The surface this nanobody covers is made of several helices and neighboring loops, with hydrophobic side chains lying among charged ones. It belongs to the ribonuclease VapC from a Candidatus Woesearchaeota archaeon. Every structure and outcome here is a computer prediction, and nothing has been measured.

Our target is: MESKICLDTDVVVNFLRGNKQEAEFIRSKEESADLAITYITLFELYYGAYKSSKKKDNVEAISNFLNRIKILNFTEESTRKAGELLAKLEKEGNIIEFRDLLIGTIALVDNYSMKTGNIKHFSKIDGLKILT

Our starting binder is: QVQLQESGGGLVQAGGSLRLSCAASRSIDRFNEMNWYRQPPGMQRELVATITSNGAIFYADSVKGRFTISRDRARNTVYLQMNSLKPEDTGVYYCNAVYREHIWEPKEDYWGQGTQVTVSS

Folding the sequences together gives this model.
């Protein structure tokens, strides 16, 4: 069974900026794994691009990248799961960033493992496998 | 420019308590997160506790239940309450603040000078 890997925003940015470690990871997985991002990540990429000094270049880099990967939706199922998890965490006094909640639950519901440089934030999402 | 100044370190016997403070020269509301790190003698610097801008808190497993991170926005200060101290908690404790305007910009890390904590057996 091929791995299903969801890339967090920081991994994508590092790849697009030419970071060797991220480039090696993505290249090694493109032929053997189902690589995806969420629309939450896509939003963050565009938001950051339009705030950057290289708006046009960064927007173009995002567009080119989208030809190589799958984009996971925020569906009714993942919406319901995110609401359930947020309520549980709040009851436990355990605050989570909204972006981490959404990205992680979308990946969880679609049976994707999470590749991120922000491991501690996603560890609050029970059942989500986090790649190192 | 941001300056961070730790205080509250010292010598304490095992089982004792210390409260570390990290005073920032600017509003702490601007940072994505603020952290406490420690560097035990002869070892690498390790993360101890995190508080994010929206208040999410993380602890290293070795300190859970004993240490509490908190902040006072009015004083631009982050605290680390350290209870039930063990000799293994000995090290230089550093305050760290992280700023990133957006994901395409590099993170900016600001570090204090550190404060020594020594826990005697």
């Amino acid at each position: 069974m091929e791995s299903k890997i969801c890339l967090d925003t920081d991994v994508v940015v590092n790849f697009l900026r030419g970071n060797k470690q991220e480039a090696e990871f993505i290249r090694s997985k493109e032929e053997s794994a189902d690589l995806a991002i969420t629309y939450i990540t896509l939003f963050e990429l565009y938001y950051g691009a339009y705030k950057s000094s290289k708006k046009k270049d960064n927007v173009e880099a995002i567009s080119n990248f989208l030809n190589r990967i799958k984009i996971l939706n925020f569906t009714e199922e993942s919406t319901r799961k995110a609401g359930e998890l947020l309520a549980k965490l709040e009851k436990e006094g355990n605050i989570i960033e909204f972006r981490d909640l959404l990205i992680g639950t979308i990946a969880l519901v679609d049976n994707y493992s999470m590749k991120t440089g922000n491991i501690k934030h996603f560890s609050k999402i029970d059942g989500l496998k986090i790649l190192t | 420019q941001v300056q961070l100044q730790e205080s509250g370190g010292g010598l304490v016997q095992a089982g004792g308590s210390l409260r570390l403070s990290c005073a920032a020269s600017r509003s702490i509301d601007r940072f994505n997160e603020m952290n406490w790190y420690r560097q035990p003698p002869g070892m690498q610097r390790e993360l101890v506790a995190t508080i994010t801008s929206n208040g999410a808190i993380f602890y290293a497993d070795s300190v859970k239940g004993r240490f509490t991170i908190s902040r006072d926005r009015a004083r631009n200060t982050v605290y680390l309450q350290m209870n039930s101290l063990k000799p293994e908690d000995t090290g230089v404790y550093y305050c760290n603040a992280v700023y990133r305007e957006h994901i395409w910009e590099p993170k900016e890390d600001y570090w204090g000078q550190g404060t020594q904590v020594t826990v005697s057996s």

Numbering runs sequentially along each chain, with no antibody scheme. Each variant builds on the running best, initially the starting binder.

We begin with Glu33Arg/Trp104Gln. In CDR1, Glu33 forms a salt bridge with target Lys120. In CDR3, Trp104 lies against target Val13, Leu16, Arg17, Gly48, Ala49, Asn58 and Ile62, with backbone hydrogen bonds involving Arg17 and Leu45. The pair is predicted to be very unfavorable for binding, and no reliable pose emerges. Charge repulsion and lost hydrophobic burial are both plausible, but we cannot separate them.

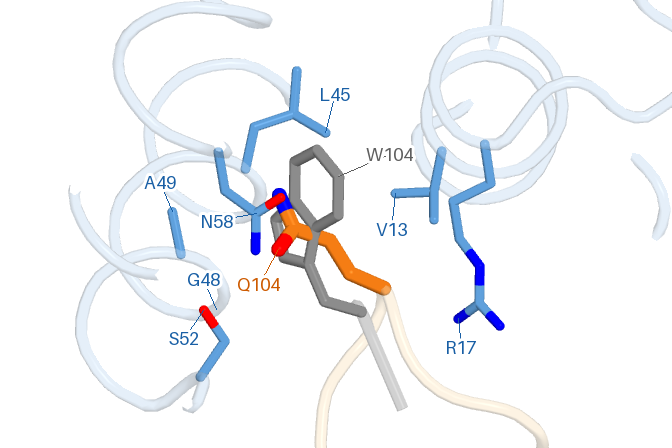
Trp104Gln overlaid on the earlier pose near target Val13, Arg17 and Leu45, with the old side chain gray, the new one orange and target residues blue. Each close-up shows one of several predicted models, with close polar atoms joined by dashes; the discussion ignores those that don't recur across predictions.

Now take Gly55Phe in CDR2, where glycine only grazes target Ile95. Introducing it is expected to lower binding. The ring also merely grazes Ile95, and although its neighbors gain contacts, binder His102 loses its hydrogen bond to target Gly48. Perhaps this loop needs glycine's backbone freedom.

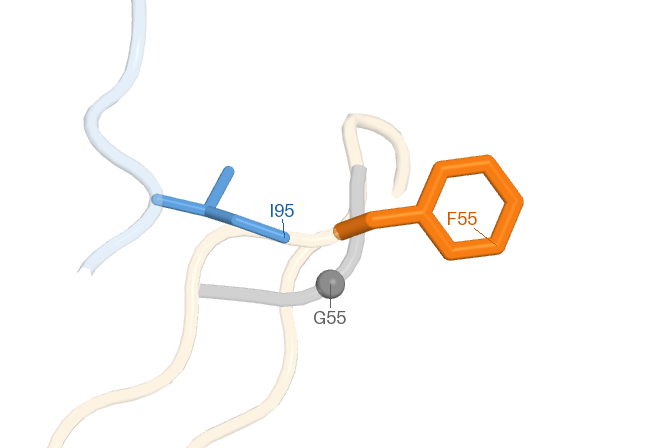
Gly55Phe beside target Ile95.

Phe58Leu changes a CDR2 ring resting on target Lys120, His121 and Lys124. Versus the running best, it binds worse in the model. Leucine keeps only His121, and contacts shift elsewhere. A flat ring probably covers the lysines' hydrocarbon stems better.

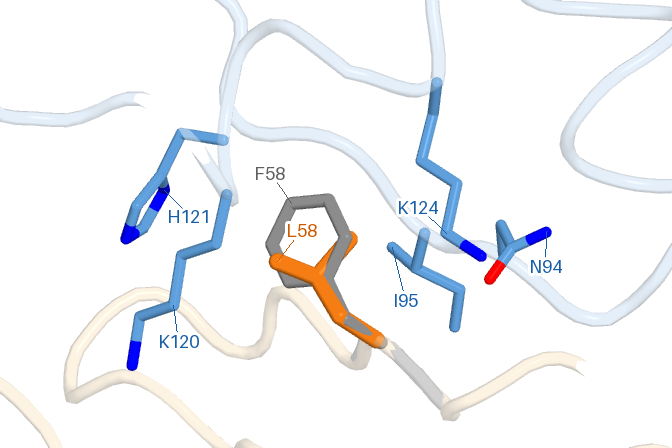
Phe58Leu near target Lys120, His121 and Lys124, with the old binder overlaid on the new pose.

With His102Trp, we edit a CDR3 histidine that hydrogen-bonds to the backbone of target Gly48 and touches Lys51 and Ser52. The edit is computed to be strongly unfavorable, leaving no trustworthy pose. Tryptophan may be too bulky this close to the helix.

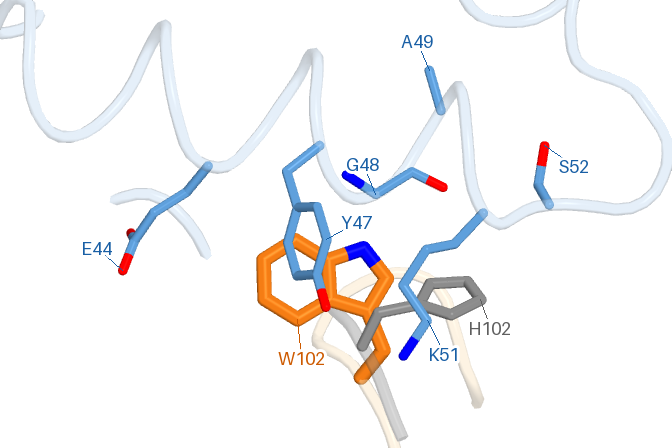
His102Trp near target Gly48, Lys51 and Ser52.

Trp104Met replaces the large ring lodged among the target's helices. We predict that it will lower binding. Methionine retains several contacts, but loses target Leu16, Asn58 and the hydrogen bond to Leu45. Hydrophobicity alone seems insufficient without the indole's breadth and its NH donor.

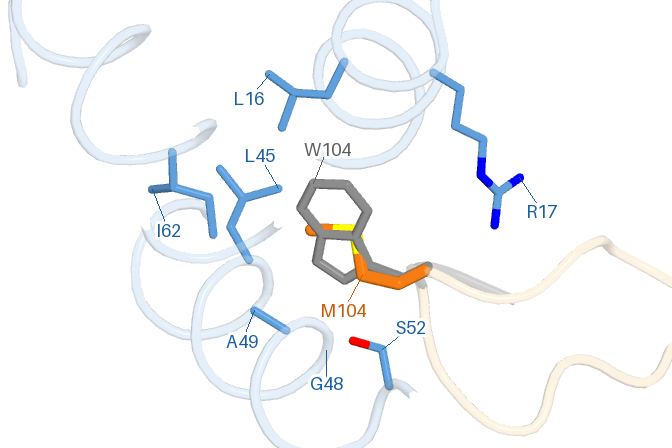
Trp104Met among target Leu16, Arg17, Leu45 and Ile62.

Gly55Ser/Glu105Asp alters two residues that just brush target Ile95 and Arg17, respectively. Against the running best, modelled binding is worse. Both contacts stay marginal, while binder Ala56 slips off Ile95. That might reflect a disturbed CDR2, though either edit could be responsible.

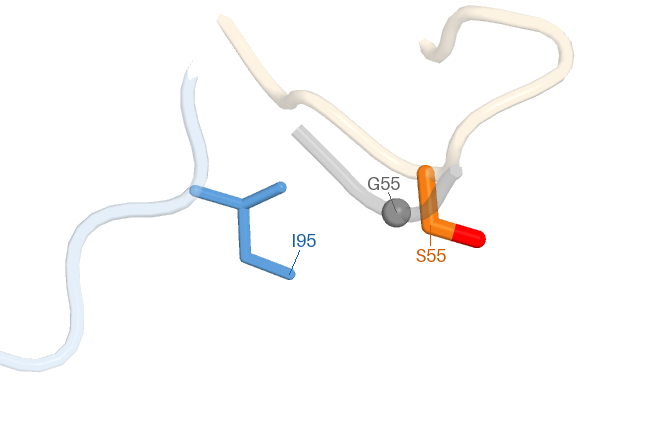
Gly55Ser beside target Ile95.

Next is His102Asn, at the histidine touching target Gly48, Lys51 and Ser52. The prediction is favorable for binding, and this becomes the running best. Asparagine keeps the hydrogen bond and packing with Gly48 while releasing the other two. A compact donor apparently suits this spot, which fits the tryptophan result.

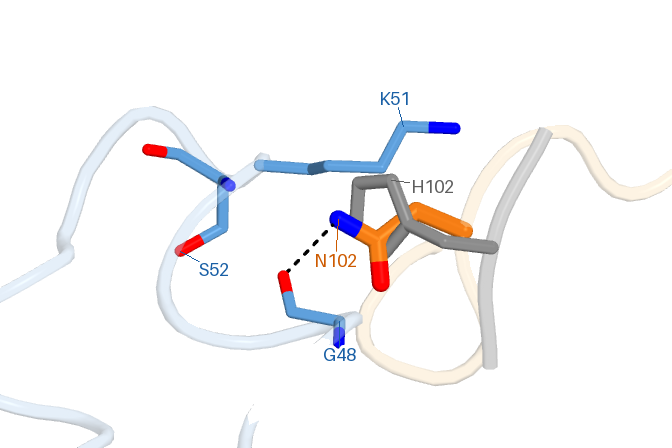
His102Asn near target Gly48, Lys51 and Ser52.

In Asn54Gly/Phe58Tyr, the CDR2 asparagine starts against target Glu97, and the phenylalanine against Lys120, His121 and Lys124. Introducing the pair is expected to raise binding, so we carry both forward alongside Asn102. Gly54 makes a backbone hydrogen bond to Glu97, Tyr58 retains all three partners, and binder Pro106 now meets target Arg17. Loop flexibility or a more polar ring could help, but neither edit earns the credit alone.

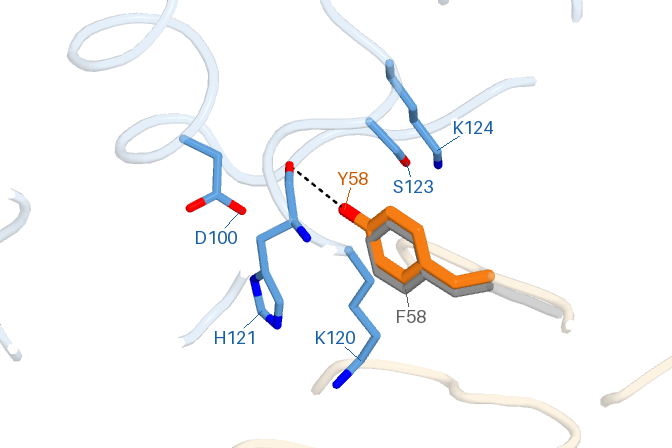
Phe58Tyr near target Lys120, His121 and Lys124.

Ile103Gly removes a CDR3 side chain that sits on target Val13. Versus the running best, it is predicted to bind far worse. Glycine hardly reaches Val13, Asn102 loses its hydrogen bond, and Pro106 leaves Arg17. The isoleucine probably both buries hydrophobic surface and braces the loop.

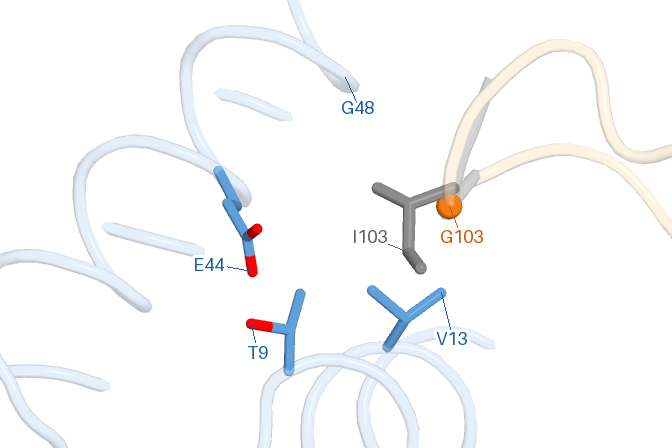
Ile103Gly near target Thr9, Val13 and Glu44.

Consider Ala56Thr, where a CDR2 methyl group meets target Ile95. In the model, this is highly unfavorable for binding. Threonine still touches Ile95, but Gly54 loses its hydrogen bond to target Glu97. The branched side chain may push the loop out of position.

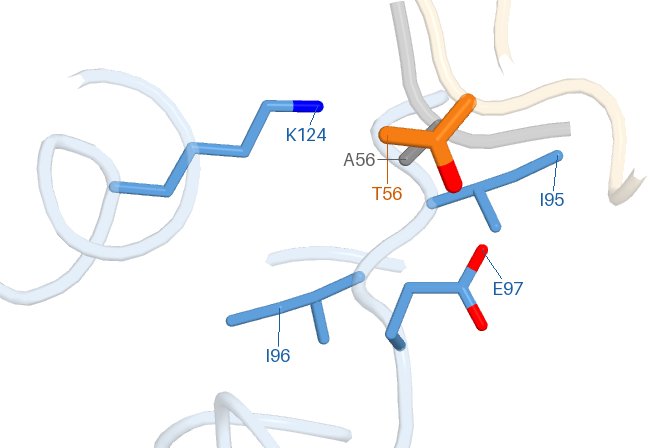
Ala56Thr near target Ile95, Ile96 and Glu97.

For Gly55Ala/Glu105Lys, the glycine skims target Ile95 and Glu97, and the glutamate skims Arg17. Introducing these edits will lower binding, by our calculation. Alanine adds no firm contact, and lysine finds no lasting partner. Another replacement of Gly55 thus fares poorly, though a positive charge near Arg17 could also contribute.

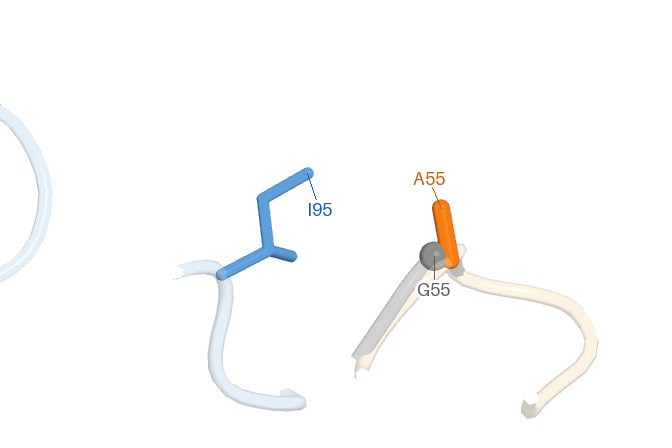
Gly55Ala beside target Ile95.

Gly54Arg adds a long side chain where the binder's backbone hydrogen-bonds to target Glu97. Compared with the running best, predicted binding is worse. Arginine keeps that bond, adds another to the backbone of target Ile96, and lies against Glu97 and Phe98, while Pro106 loses Arg17. The local gains do not explain the outcome, so extra contacts are no guarantee.

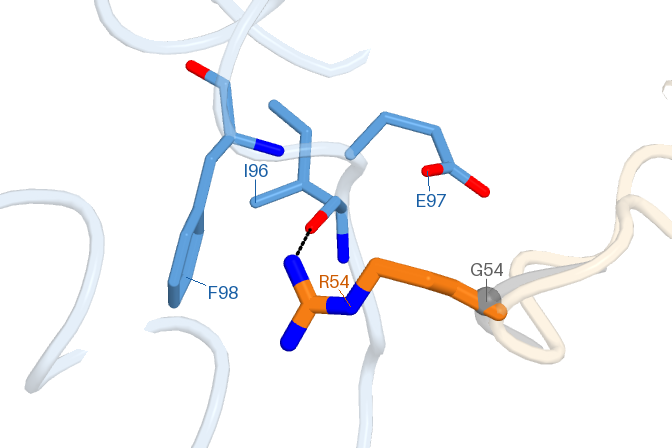
Gly54Arg near target Ile96, Glu97 and Phe98.

Ile57Leu concerns a CDR2 residue whose backbone hydrogen-bonds to target Lys124. It is computed to be roughly neutral for binding, and we keep isoleucine. The bond survives, presumably because it depends little on the side chain.

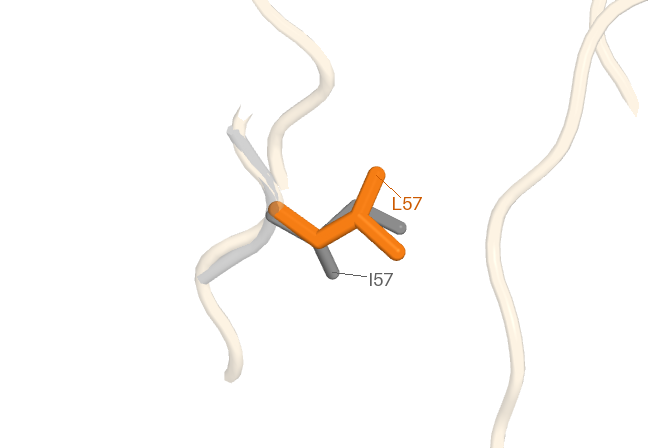
Ile57Leu, with no target residue close enough to draw.

Pro106Arg replaces the CDR3 proline leaning on target Arg17. Introducing it is expected to leave binding about intact, and proline stays. Arginine makes no persistent contact with the target, suggesting that the proline's contact contributes little.

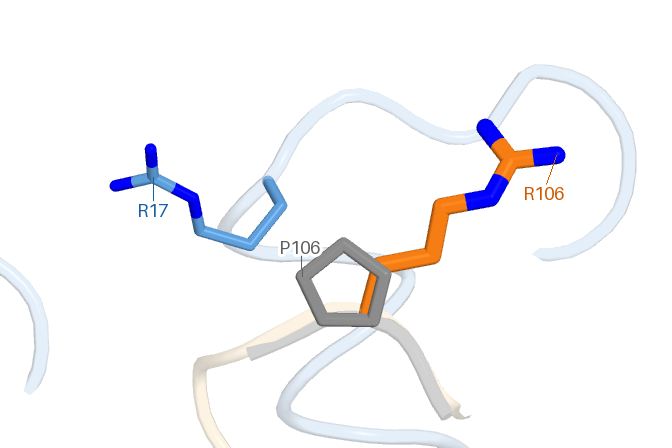
Pro106Arg beside target Arg17.

Tyr58Trp/Pro106Asp changes that same proline, together with the ring spanning target Lys120, His121 and Lys124. Versus the running best, the pair binds worse in the prediction. Aspartate gains a salt bridge with Arg17, but tryptophan holds only Lys120. A poorly fitting larger ring is a reasonable suspect, although the edits are not tested separately.

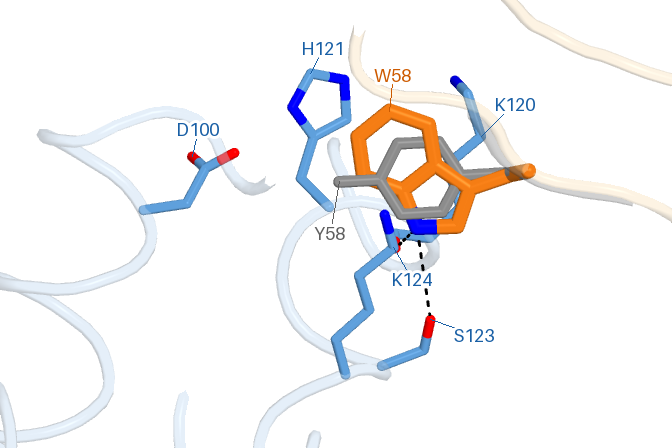
Tyr58Trp near target Lys120, His121 and Lys124.

Glu33Ser takes away the carboxylate that pairs with target Lys120 and now also hydrogen-bonds to His121. This is predicted to be severely unfavorable for binding, and the model cannot place the binder with confidence. Serine is short and uncharged, so the likely cause is a lost electrostatic anchor, consistent with the earlier variant carrying arginine here.

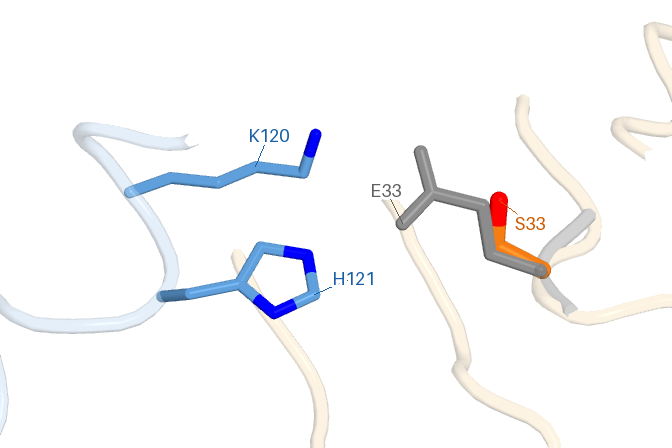
Glu33Ser overlaid on the earlier pose near target Lys120 and His121.

Ile103Met puts a longer, unbranched side chain in place of the isoleucine on target Val13. We expect it to lower binding. Methionine keeps Val13 and also reaches target Thr9, Glu44 and Leu45, yet Asn102 loses its hydrogen bond to Gly48. As with glycine, added flexibility may unsettle the neighboring residue.

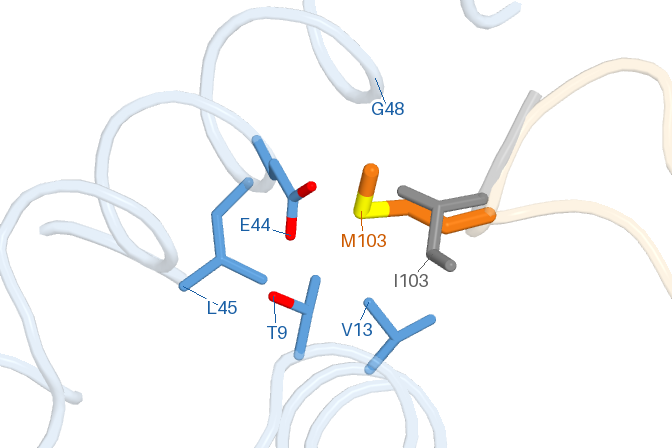
Ile103Met near target Thr9, Val13, Glu44 and Leu45.

The overall best therefore carries Asn54Gly/Phe58Tyr/His102Asn. It is predicted to bind far better than the starting binder, with moderate confidence in the modelled interface.

Its sequence is: QVQLQESGGGLVQAGGSLRLSCAASRSIDRFNEMNWYRQPPGMQRELVATITSGGAIYYADSVKGRFTISRDRARNTVYLQMNSLKPEDTGVYYCNAVYRENIWEPKEDYWGQGTQVTVSS

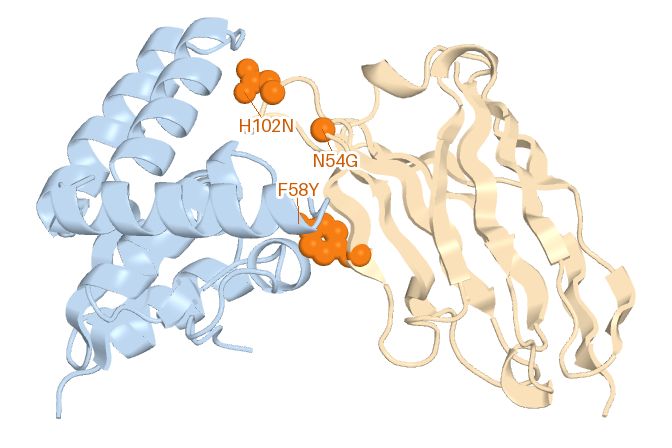
The whole final complex, with the target pale blue, the binder pale orange and the side chains changed from the start as orange spheres.

So what does this target want? Around its Lys120, His121 and Lys124, the predictions favor an acidic binder residue at 33 and a six-membered aromatic ring at 58, tyrosine in the best design. Along its Ile95 and Glu97, they favor a compact CDR2, with glycines at 54 and 55 and alanine at 56.

Among the target's helices, they favor a small hydrogen-bond donor at binder position 102 facing Gly48, a branched hydrophobe at 103 on Val13, and tryptophan at 104, filling the space by Leu16 and Ile62 while bonding to the Leu45 backbone. Binder positions 57 and 106 appear more tolerant.

The predictions argue against removing the charge at 33, adding bulk at 54 through 56 or at 102, and shrinking 103 or 104. They also discourage trading an existing hydrogen bond to the target's backbone for a few extra packing contacts.